User: How does this minibinder sit on its target, a putative transcriptional regulator from Herbiconiux?

Target: MGGLPVCDVEVVYSVLGIDPARPELLRTLLALGPTTVEAAARAAGLSDGAALQRDVDELVAAGLVHETADAGERLFTADATAIEAMFHSLWRHIDRFGI

Starting binder: MLNKIKRVFQRALRRLKRIYNKVKSKRDKRAVQRAYNKVLIVMIDAQQAINKYFREAAADGFKDLKKLLRKLKRLLKKVRRKVNRIFKDLLKAL

The predicted pose of the binder on its target:
Amino acid sequence: MGGLPVCDVEVVYSVLGIDPARPELLRTLLALGPTTVEAAARAAGLSDGAALQRDVDELVAAGLVHETADAGERLFTADATAIEAMFHSLWRHIDRFGI
Amino acid sequence: MLNKIKRVFQRALRRLKRIYNKVKSKRDKRAVQRAYNKVLIVMIDAQQAINKYFREAAADGFKDLKKLLRKLKRLLKKVRRKVNRIFKDLLKAL
Repeated sequence: MGGLPVCDVEVVYSVLGIDPARPELLRTLLALGPTTVEAAARAAGLSDGAALQRDVDELVAAGLVHETADAGERLFTADATAIEAMFHSLWRHIDRFGI
Repeated sequence: MLNKIKRVFQRALRRLKRIYNKVKSKRDKRAVQRAYNKVLIVMIDAQQAINKYFREAAADGFKDLKKLLRKLKRLLKKVRRKVNRIFKDLLKAL
């Protein structure tokens, strides 16, 4: 993944970098709505729960996923508005550089 | 080409927001939300494909820009089809 402009590079890299697990998790959470890490992993075909939890935590830290509690379970929901905002930042950057 | 793909998504998202504001029932608002999420999924998939194609072109030293352009044109066609299907399905559900 080549060098992206400074202001949005960390968000794009953290979500859309070379690691396929984060985009797959984001797609899965958008499709399922609120769900557990285990359910998201099954739907995405991912098998490593500990590595997956780290990826989910990074998405939460980026503001793209929100954690809630329901009946003793940790549920994760994709924030569609935040995801759109990430793309708007990317597109604004593309426009500035005349692509 | 990238601007054309971007414009497809921008128009789709604007249209979905207009529909969301016009529909009244919780059921219809949920259907619009599902379509919105589906467009976001197409956007994520498209960006991954774009990153992959540019990474492949860079590995080849950008020797064959015609190949890169062909891949982006195919992606644009695919994106248009997927977005159109999402709207067709949404309008039937409303």

Reply: It lays two helices across a mostly helical surface. Helix 1 covers target W91 and reaches E84, D95 and I99. Helix 2 runs from target A80 and L30, past R27 and F87, to L16. All structures and binding effects here are computed, with no experimental measurements behind them. Each candidate is compared with the parent, the best design so far.

User: In the binder, K6 touches target W91 and pairs with D95, L13 touches target E84, and L40 lies against target L30, A80 and E84. What happens with K6->R + L13->E + L40->A?

Reply: Predicted binding deteriorates sharply, and no reliable arrangement of the complex emerges. Alanine may leave a cavity while glutamate repels target E84, but the effects cannot be separated.

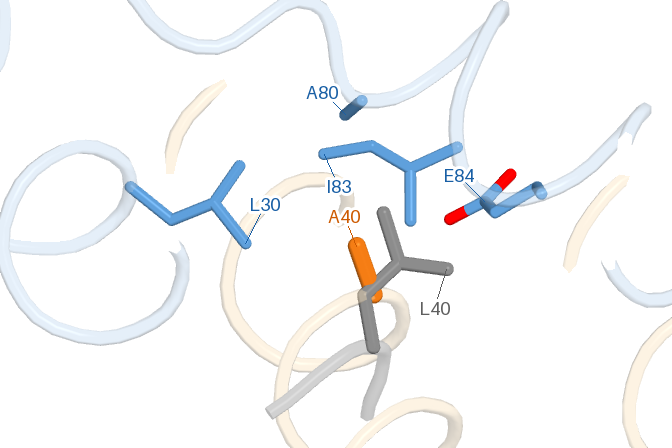
Binder L40->A near target L30, A80, I83 and E84, with the old side chain gray, the new one orange and target residues blue. These views use one predicted model apiece and draw its polar contacts as dashes; the discussion ignores those that don't recur across predictions.

User: Binder N3 hydrogen-bonds to the target's I99 backbone, Q10 touches its W91, and Y36 touches its A80 and hydrogen-bonds to E84. Would N3->F + Q10->I + Y36->T outcompete the parent?

Reply: No, it is predicted to lose. I10 still meets target W91, but F3 only grazes D95 and I99, and T36 falls out of contact. Binder L2 also leaves target I99, and Q48 loses its bond to R27. The missing hydrogen bonds may explain the decline.

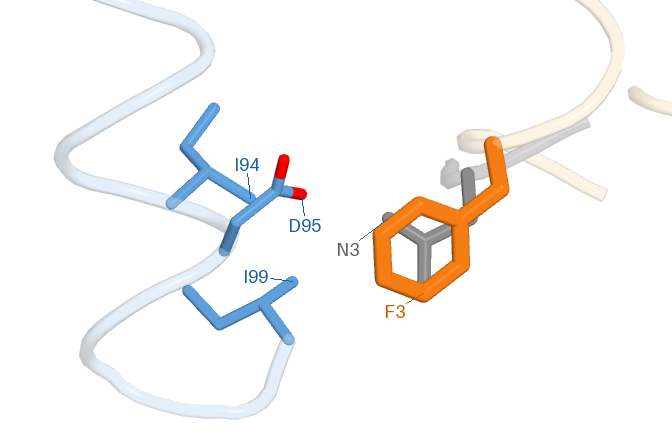
Binder N3->F beside target I94, D95 and I99.

User: Binder D45 forms a salt bridge with target R27, and N51 hydrogen-bonds to the target's L16 backbone. Does binding go down after D45->N + N51->M?

Reply: No, it stays about level in the prediction. N45 hydrogen-bonds to target R27, M51 rests against L16, and binder F54 picks up I99. These contacts may offset the losses, so the parent stays.

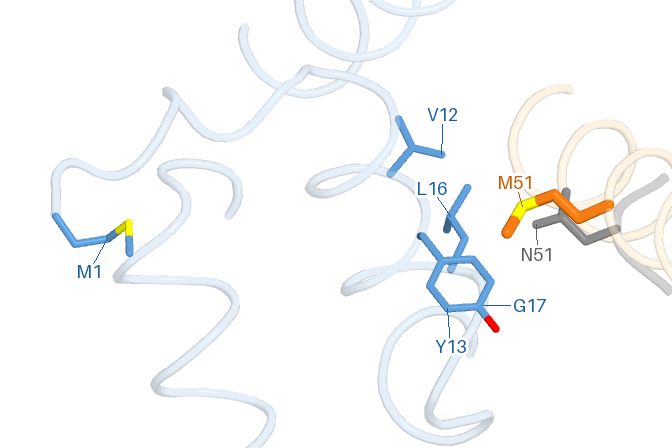
Binder N51->M with target V12, Y13, L16 and G17.

User: Does L13->G + L40->V lose affinity, given that these binder leucines flank target E84 and L40 also meets L30 and A80?

Reply: Yes, much of the predicted affinity is lost. G13 has no lasting contact, and V40 touches target L30, A80 and I83. Helix 1 gives up contacts with target I99 and E84, and its Q10 moves from W91 to H88. Smaller side chains and a helix-weakening glycine may unsettle the fit.

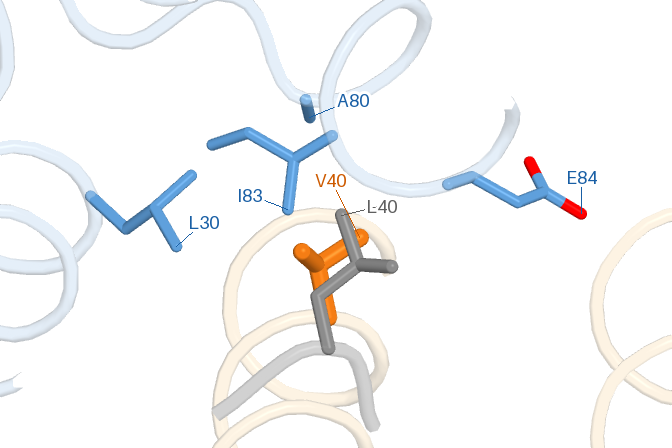
Binder L40->V among target L30, A80, I83 and E84.

User: Binder N37 touches target L30 and hydrogen-bonds to its backbone, while Q47 lies against target L16, F87 and L90. Does N37->Q + Q47->M outperform the parent?

Reply: No, it is predicted to underperform badly, with no dependable placement on the target. Methionine would seem to suit those nonpolar neighbors, so the cause is unclear. Either original amide may have a length or polarity that matters.

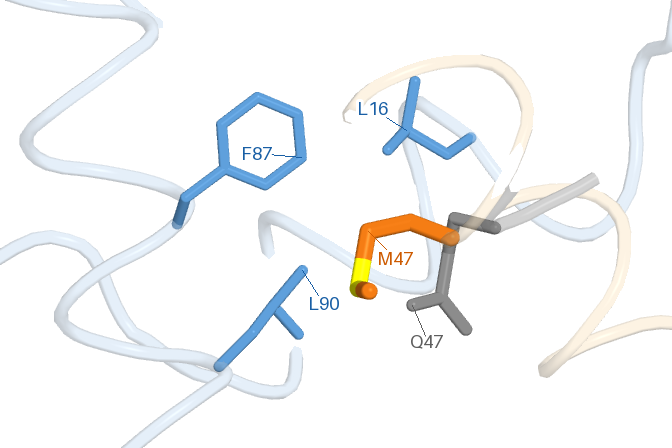
Binder Q47->M near target L16, F87 and L90.

User: Binder K24 is in a loop, out of contact. Y36 meets target A80 and E84, and Q48 touches target P23 and hydrogen-bonds to R27. What happens with K24->R + Y36->R + Q48->M?

Reply: Binding probably improves, and this candidate becomes the parent. R36 keeps target A80, hydrogen-bonds to T81 and forms a salt bridge with E84. M48 lies across target P23 and E24, while R24 stays clear. Charge pairing and nonpolar contact plausibly outweigh what goes: binder K17's bridge to target E84, N37's backbone bond and Q47's contact with F87.

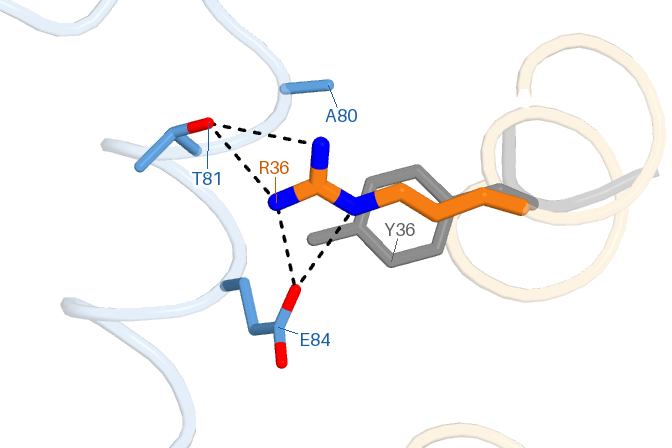
Binder Y36->R with target A80, T81 and E84.

User: Binder L2 touches target I99, and D45 pairs with target R27. Would L2->H + D45->E outcompete the new parent?

Reply: Plausibly not; they look evenly matched in the prediction. H2 merely brushes target I94, and E45 keeps the salt bridge. Target R27 seems to accept either acid.

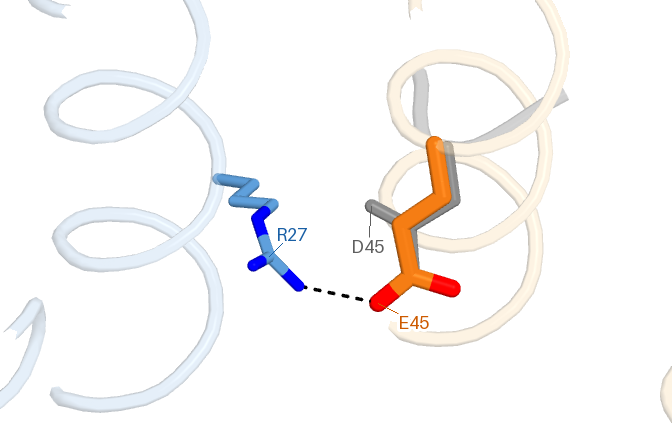
Binder D45->E facing target R27.

User: Binder K6 meets target W91 and D95, Q47 touches target L16 and L90, and R55 grazes target G17. Does binding go down after K6->R + Q47->R + R55->Y?

Reply: Yes, predicted binding drops steeply. R6 keeps the lysine's contacts, Y55 makes none that last, and R47 meets target L16, F87 and I94. A bulky charge in that nonpolar patch is a plausible culprit, though it is not tested alone.

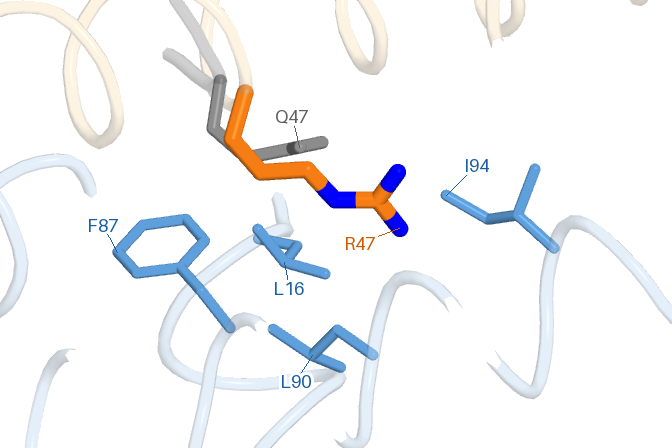
Binder Q47->R among target L16, F87, L90 and I94.

User: Binder N3 now skims target I94, D95 and I99, M48 covers target P23 and E24, and L69 in helix 3 is out of contact. Does N3->L + M48->Q + L69->E lose affinity?

Reply: Yes, predicted affinity falls. Q48 retains only target P23, L3 skims D95 and I99, and E69 stays clear. Reduced coverage at position 48 may contribute, as may a disturbance of the binder's fold by glutamate.

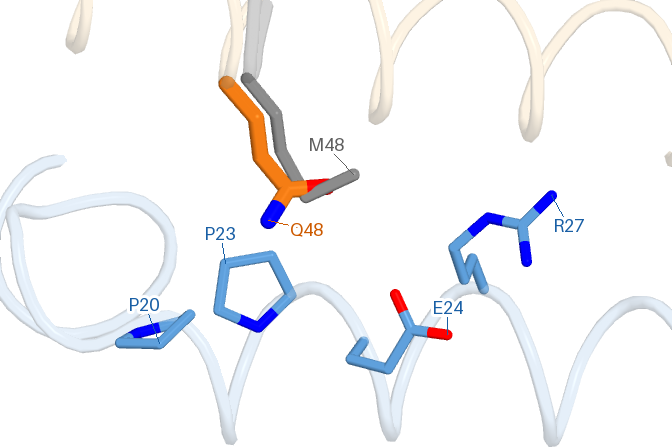
Binder M48->Q near target P20, P23, E24 and R27.

User: Binder I50 has no lasting target contact, and R55 just reaches target G17. Does I50->K + R55->K outperform the parent?

Reply: Yes, it is predicted to, and it becomes the parent. K50 stays out of contact and K55 brushes target I18, while binder L40 loses target L30 and Q47 loses L90. The contacts do not explain the gain. Extra positive charge might suit this acidic target.

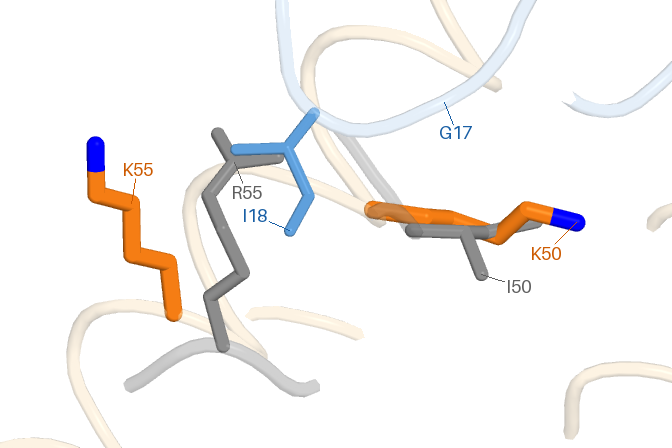
Binder I50->K + R55->K with target G17 and I18.

User: Binder K17 and Y20, both in helix 1, have no stable hold on the target in this parent. What happens with K17->H + Y20->F?

Reply: Binding probably stays level. H17 hydrogen-bonds to target E84, F20 stays clear, and binder L40 regains target L30. The new bond may add little because binder R36 already engages that acid.

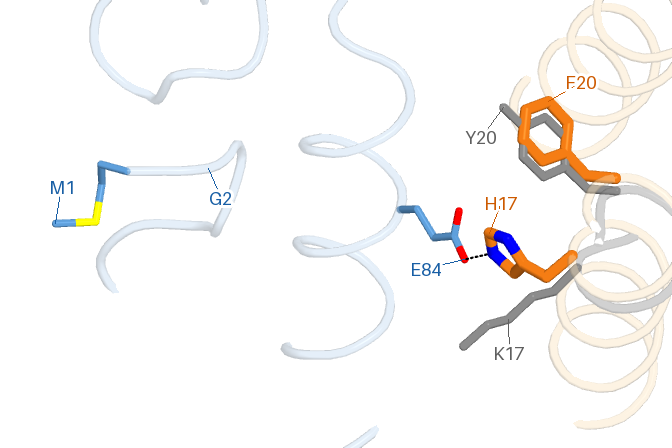
Binder K17->H + Y20->F with target M1, G2 and E84.

User: Binder D28 and D60 in helix 2 are out of contact, like K17. Would K17->H + D28->G + D60->E outcompete the parent?

Reply: Plausibly not; the predictions are about even. None of the new residues engages the target, which probably explains the tolerance, although binder L40 again reaches target L30.

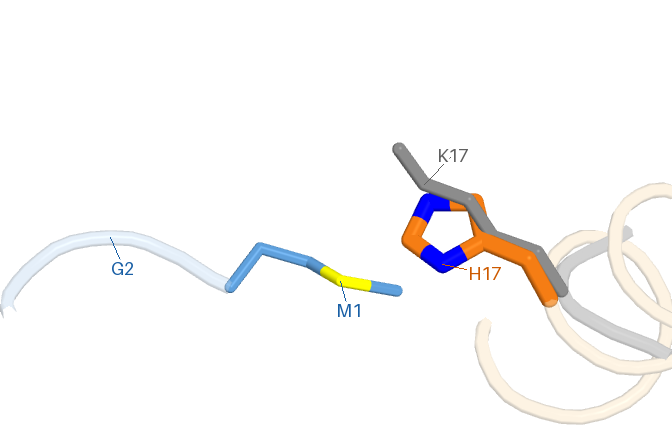
Binder K17->H near target M1 and G2.

User: Binder L40 rests on target A80 and E84, and Q47 on target L16. Does binding go down after L40->V + Q47->S?

Reply: Yes, by a wide margin in the prediction. V40 shifts to target L30 and I83, S47 touches F87, and binder L13 loses target W91. The shorter side chains probably fill the interface less well.

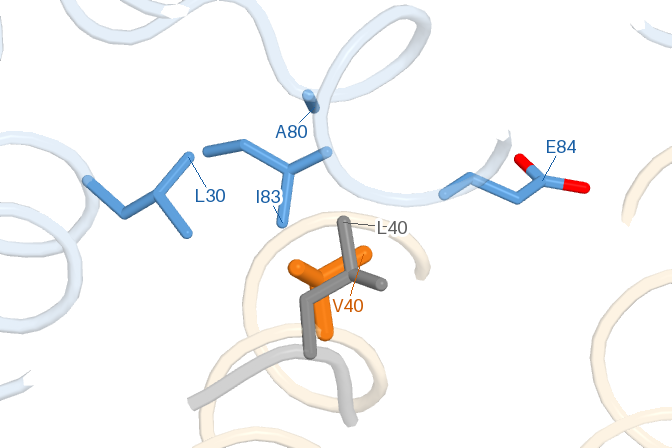
Binder L40->V beside target L30, A80, I83 and E84.

User: Neither binder K17 nor V79, in helix 3, holds the target. Does K17->H + V79->S lose affinity?

Reply: No, predicted affinity is preserved. Both replacements remain out of contact, and the binder seems to accommodate a small polar residue at 79.

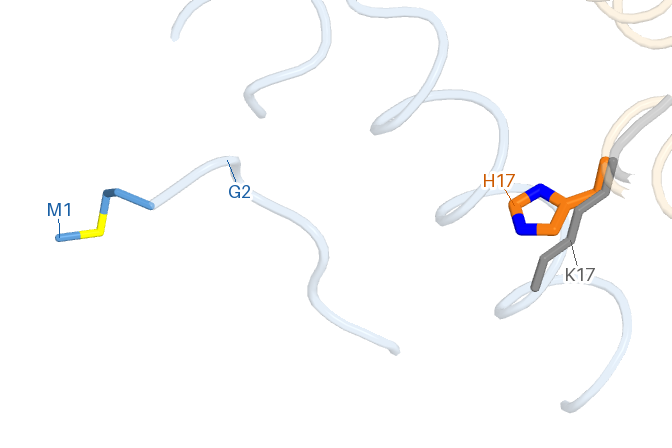
Binder K17->H with target M1 and G2.

User: Binder L13 touches target E84 and W91, and M48 covers target P23 and E24. Does L13->M + M48->A outperform the parent?

Reply: No, it is predicted to fall far behind. M13 keeps target E84 but loses W91, and A48 no longer reaches the target. Binder L40 gains target L30 and I41 gains R27, apparently too little to replace the lost nonpolar coverage.

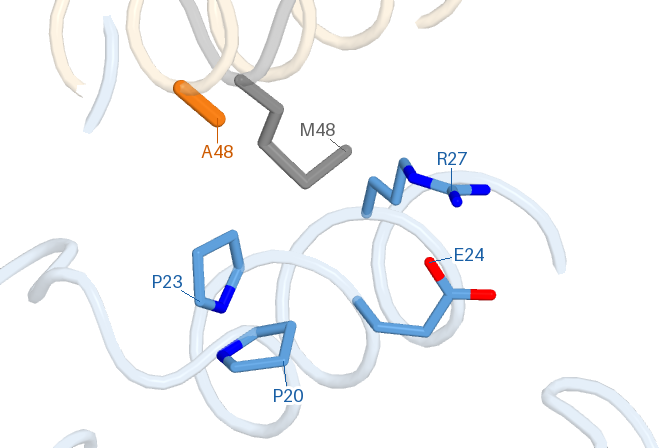
Binder M48->A near target P20, P23, E24 and R27.

User: What happens with just K17->H + D28->G, at two binder positions lacking lasting contacts?

Reply: Binding probably stays level. H17 hydrogen-bonds to target E84, G28 stays clear, and binder M48 loses target E24. The histidine's bond comes and goes between candidates, suggesting that it is marginal.

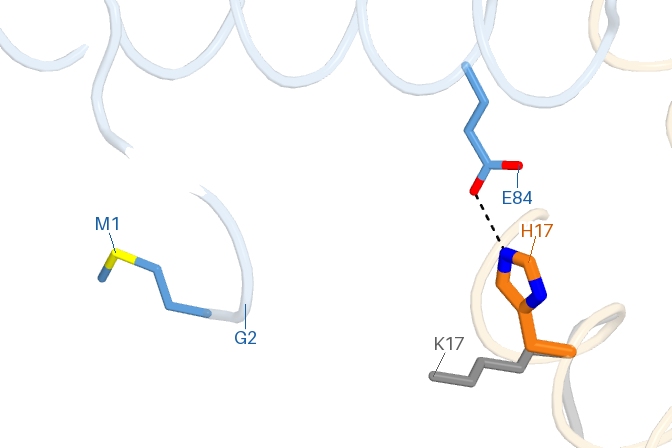
Binder K17->H beside target M1, G2 and E84.

User: Would Y20->F + V79->S outcompete the parent, where neither binder residue engages the target?

Reply: Plausibly not; they are predicted to be evenly matched. Both stay off the interface, and binder L40 regains target L30. The tyrosine's hydroxyl appears dispensable.

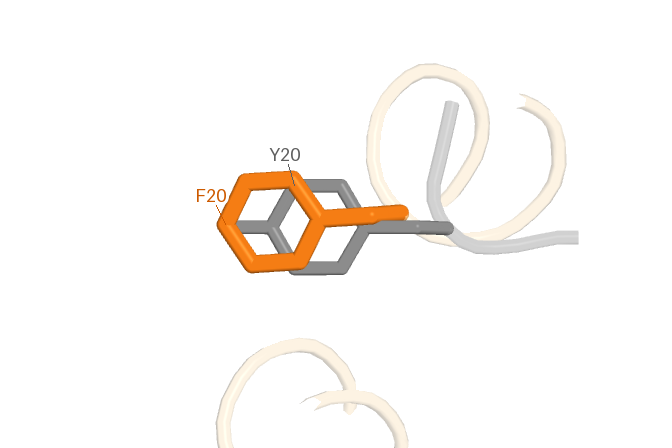
Binder Y20->F, with no target residue close enough to draw.

User: Binder K17 and D60 also lack firm contacts. Does binding go down after K17->H + D60->E?

Reply: No, predicted binding stays level. Neither replacement holds the target, and exchanging one acid for another probably changes little.

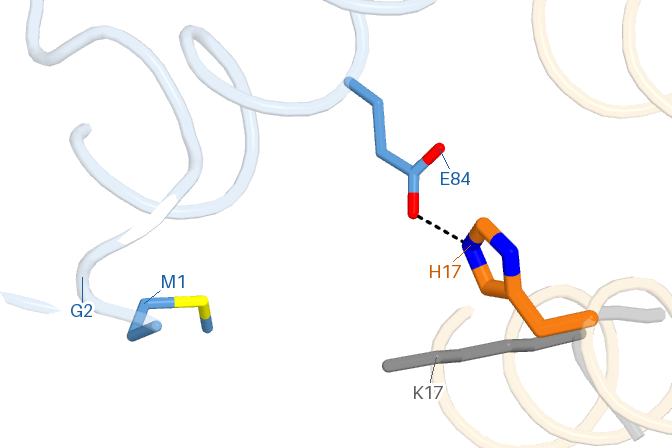
Binder K17->H near target M1, G2 and E84.

User: Binder L13 lies against target E84 and W91, and L40 against target A80 and E84. Does L13->K + L40->E lose affinity?

Reply: Yes, the predicted loss is large, and the binder finds no convincing position on the target. Burying charges where the leucines sit is probably costly, especially an acid beside target E84.

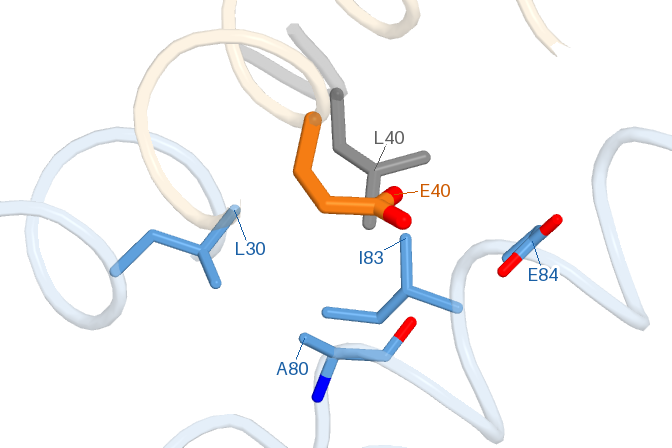
Binder L40->E among target L30, A80, I83 and E84.

User: Which design is best overall, and what does this target want?

Reply: The best carries K24->R + Y36->R + Q48->M and I50->K + R55->K. It is predicted to bind better than the start, with a confidently modelled interface.

Final binder: MLNKIKRVFQRALRRLKRIYNKVRSKRDKRAVQRARNKVLIVMIDAQMAKNKYFKEAAADGFKDLKKLLRKLKRLLKKVRRKVNRIFKDLLKAL

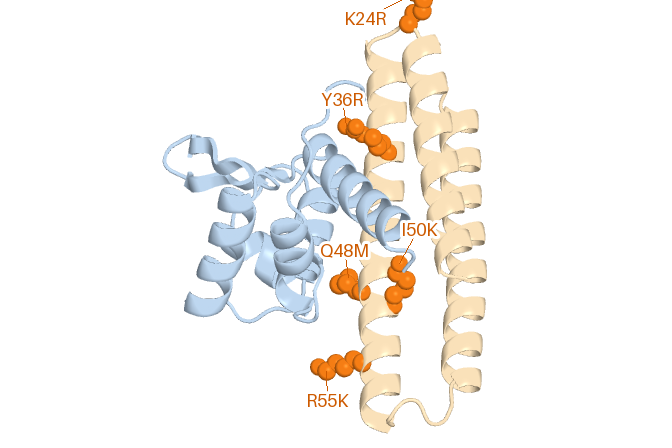
The whole final complex, with the target pale blue, the binder pale orange and side chains that differ from the start as orange spheres.

The predictions favor a nonpolar center with polar partners around it. Binder L13 and L40 flank target E84, reaching W91 and A80 respectively. Binder F9 and M43 also meet target W91, I41 covers L30 and A31, and I44 lies among P23, L26, R27 and F87, although these four binder positions are never varied.

Around that center, the predictions favor arginine at binder 36 for target T81 and E84, methionine at 48 over P23 and E24, and glutamine at 47 beside L16. Binder K6 pairs with target D95, while target R27 accepts an acid or asparagine at 45. The lysines at 50 and 55 help as a pair for unclear reasons, and positions 17, 20, 28, 60 and 79 tolerate the substitutions tried.

The predictions argue against shrinking or charging binder L13 and L40, replacing Q47, or trimming M48 to alanine. Every candidate altering 13, 40 or 47 is predicted to bind far worse, though each carries several substitutions, so no position's share is isolated.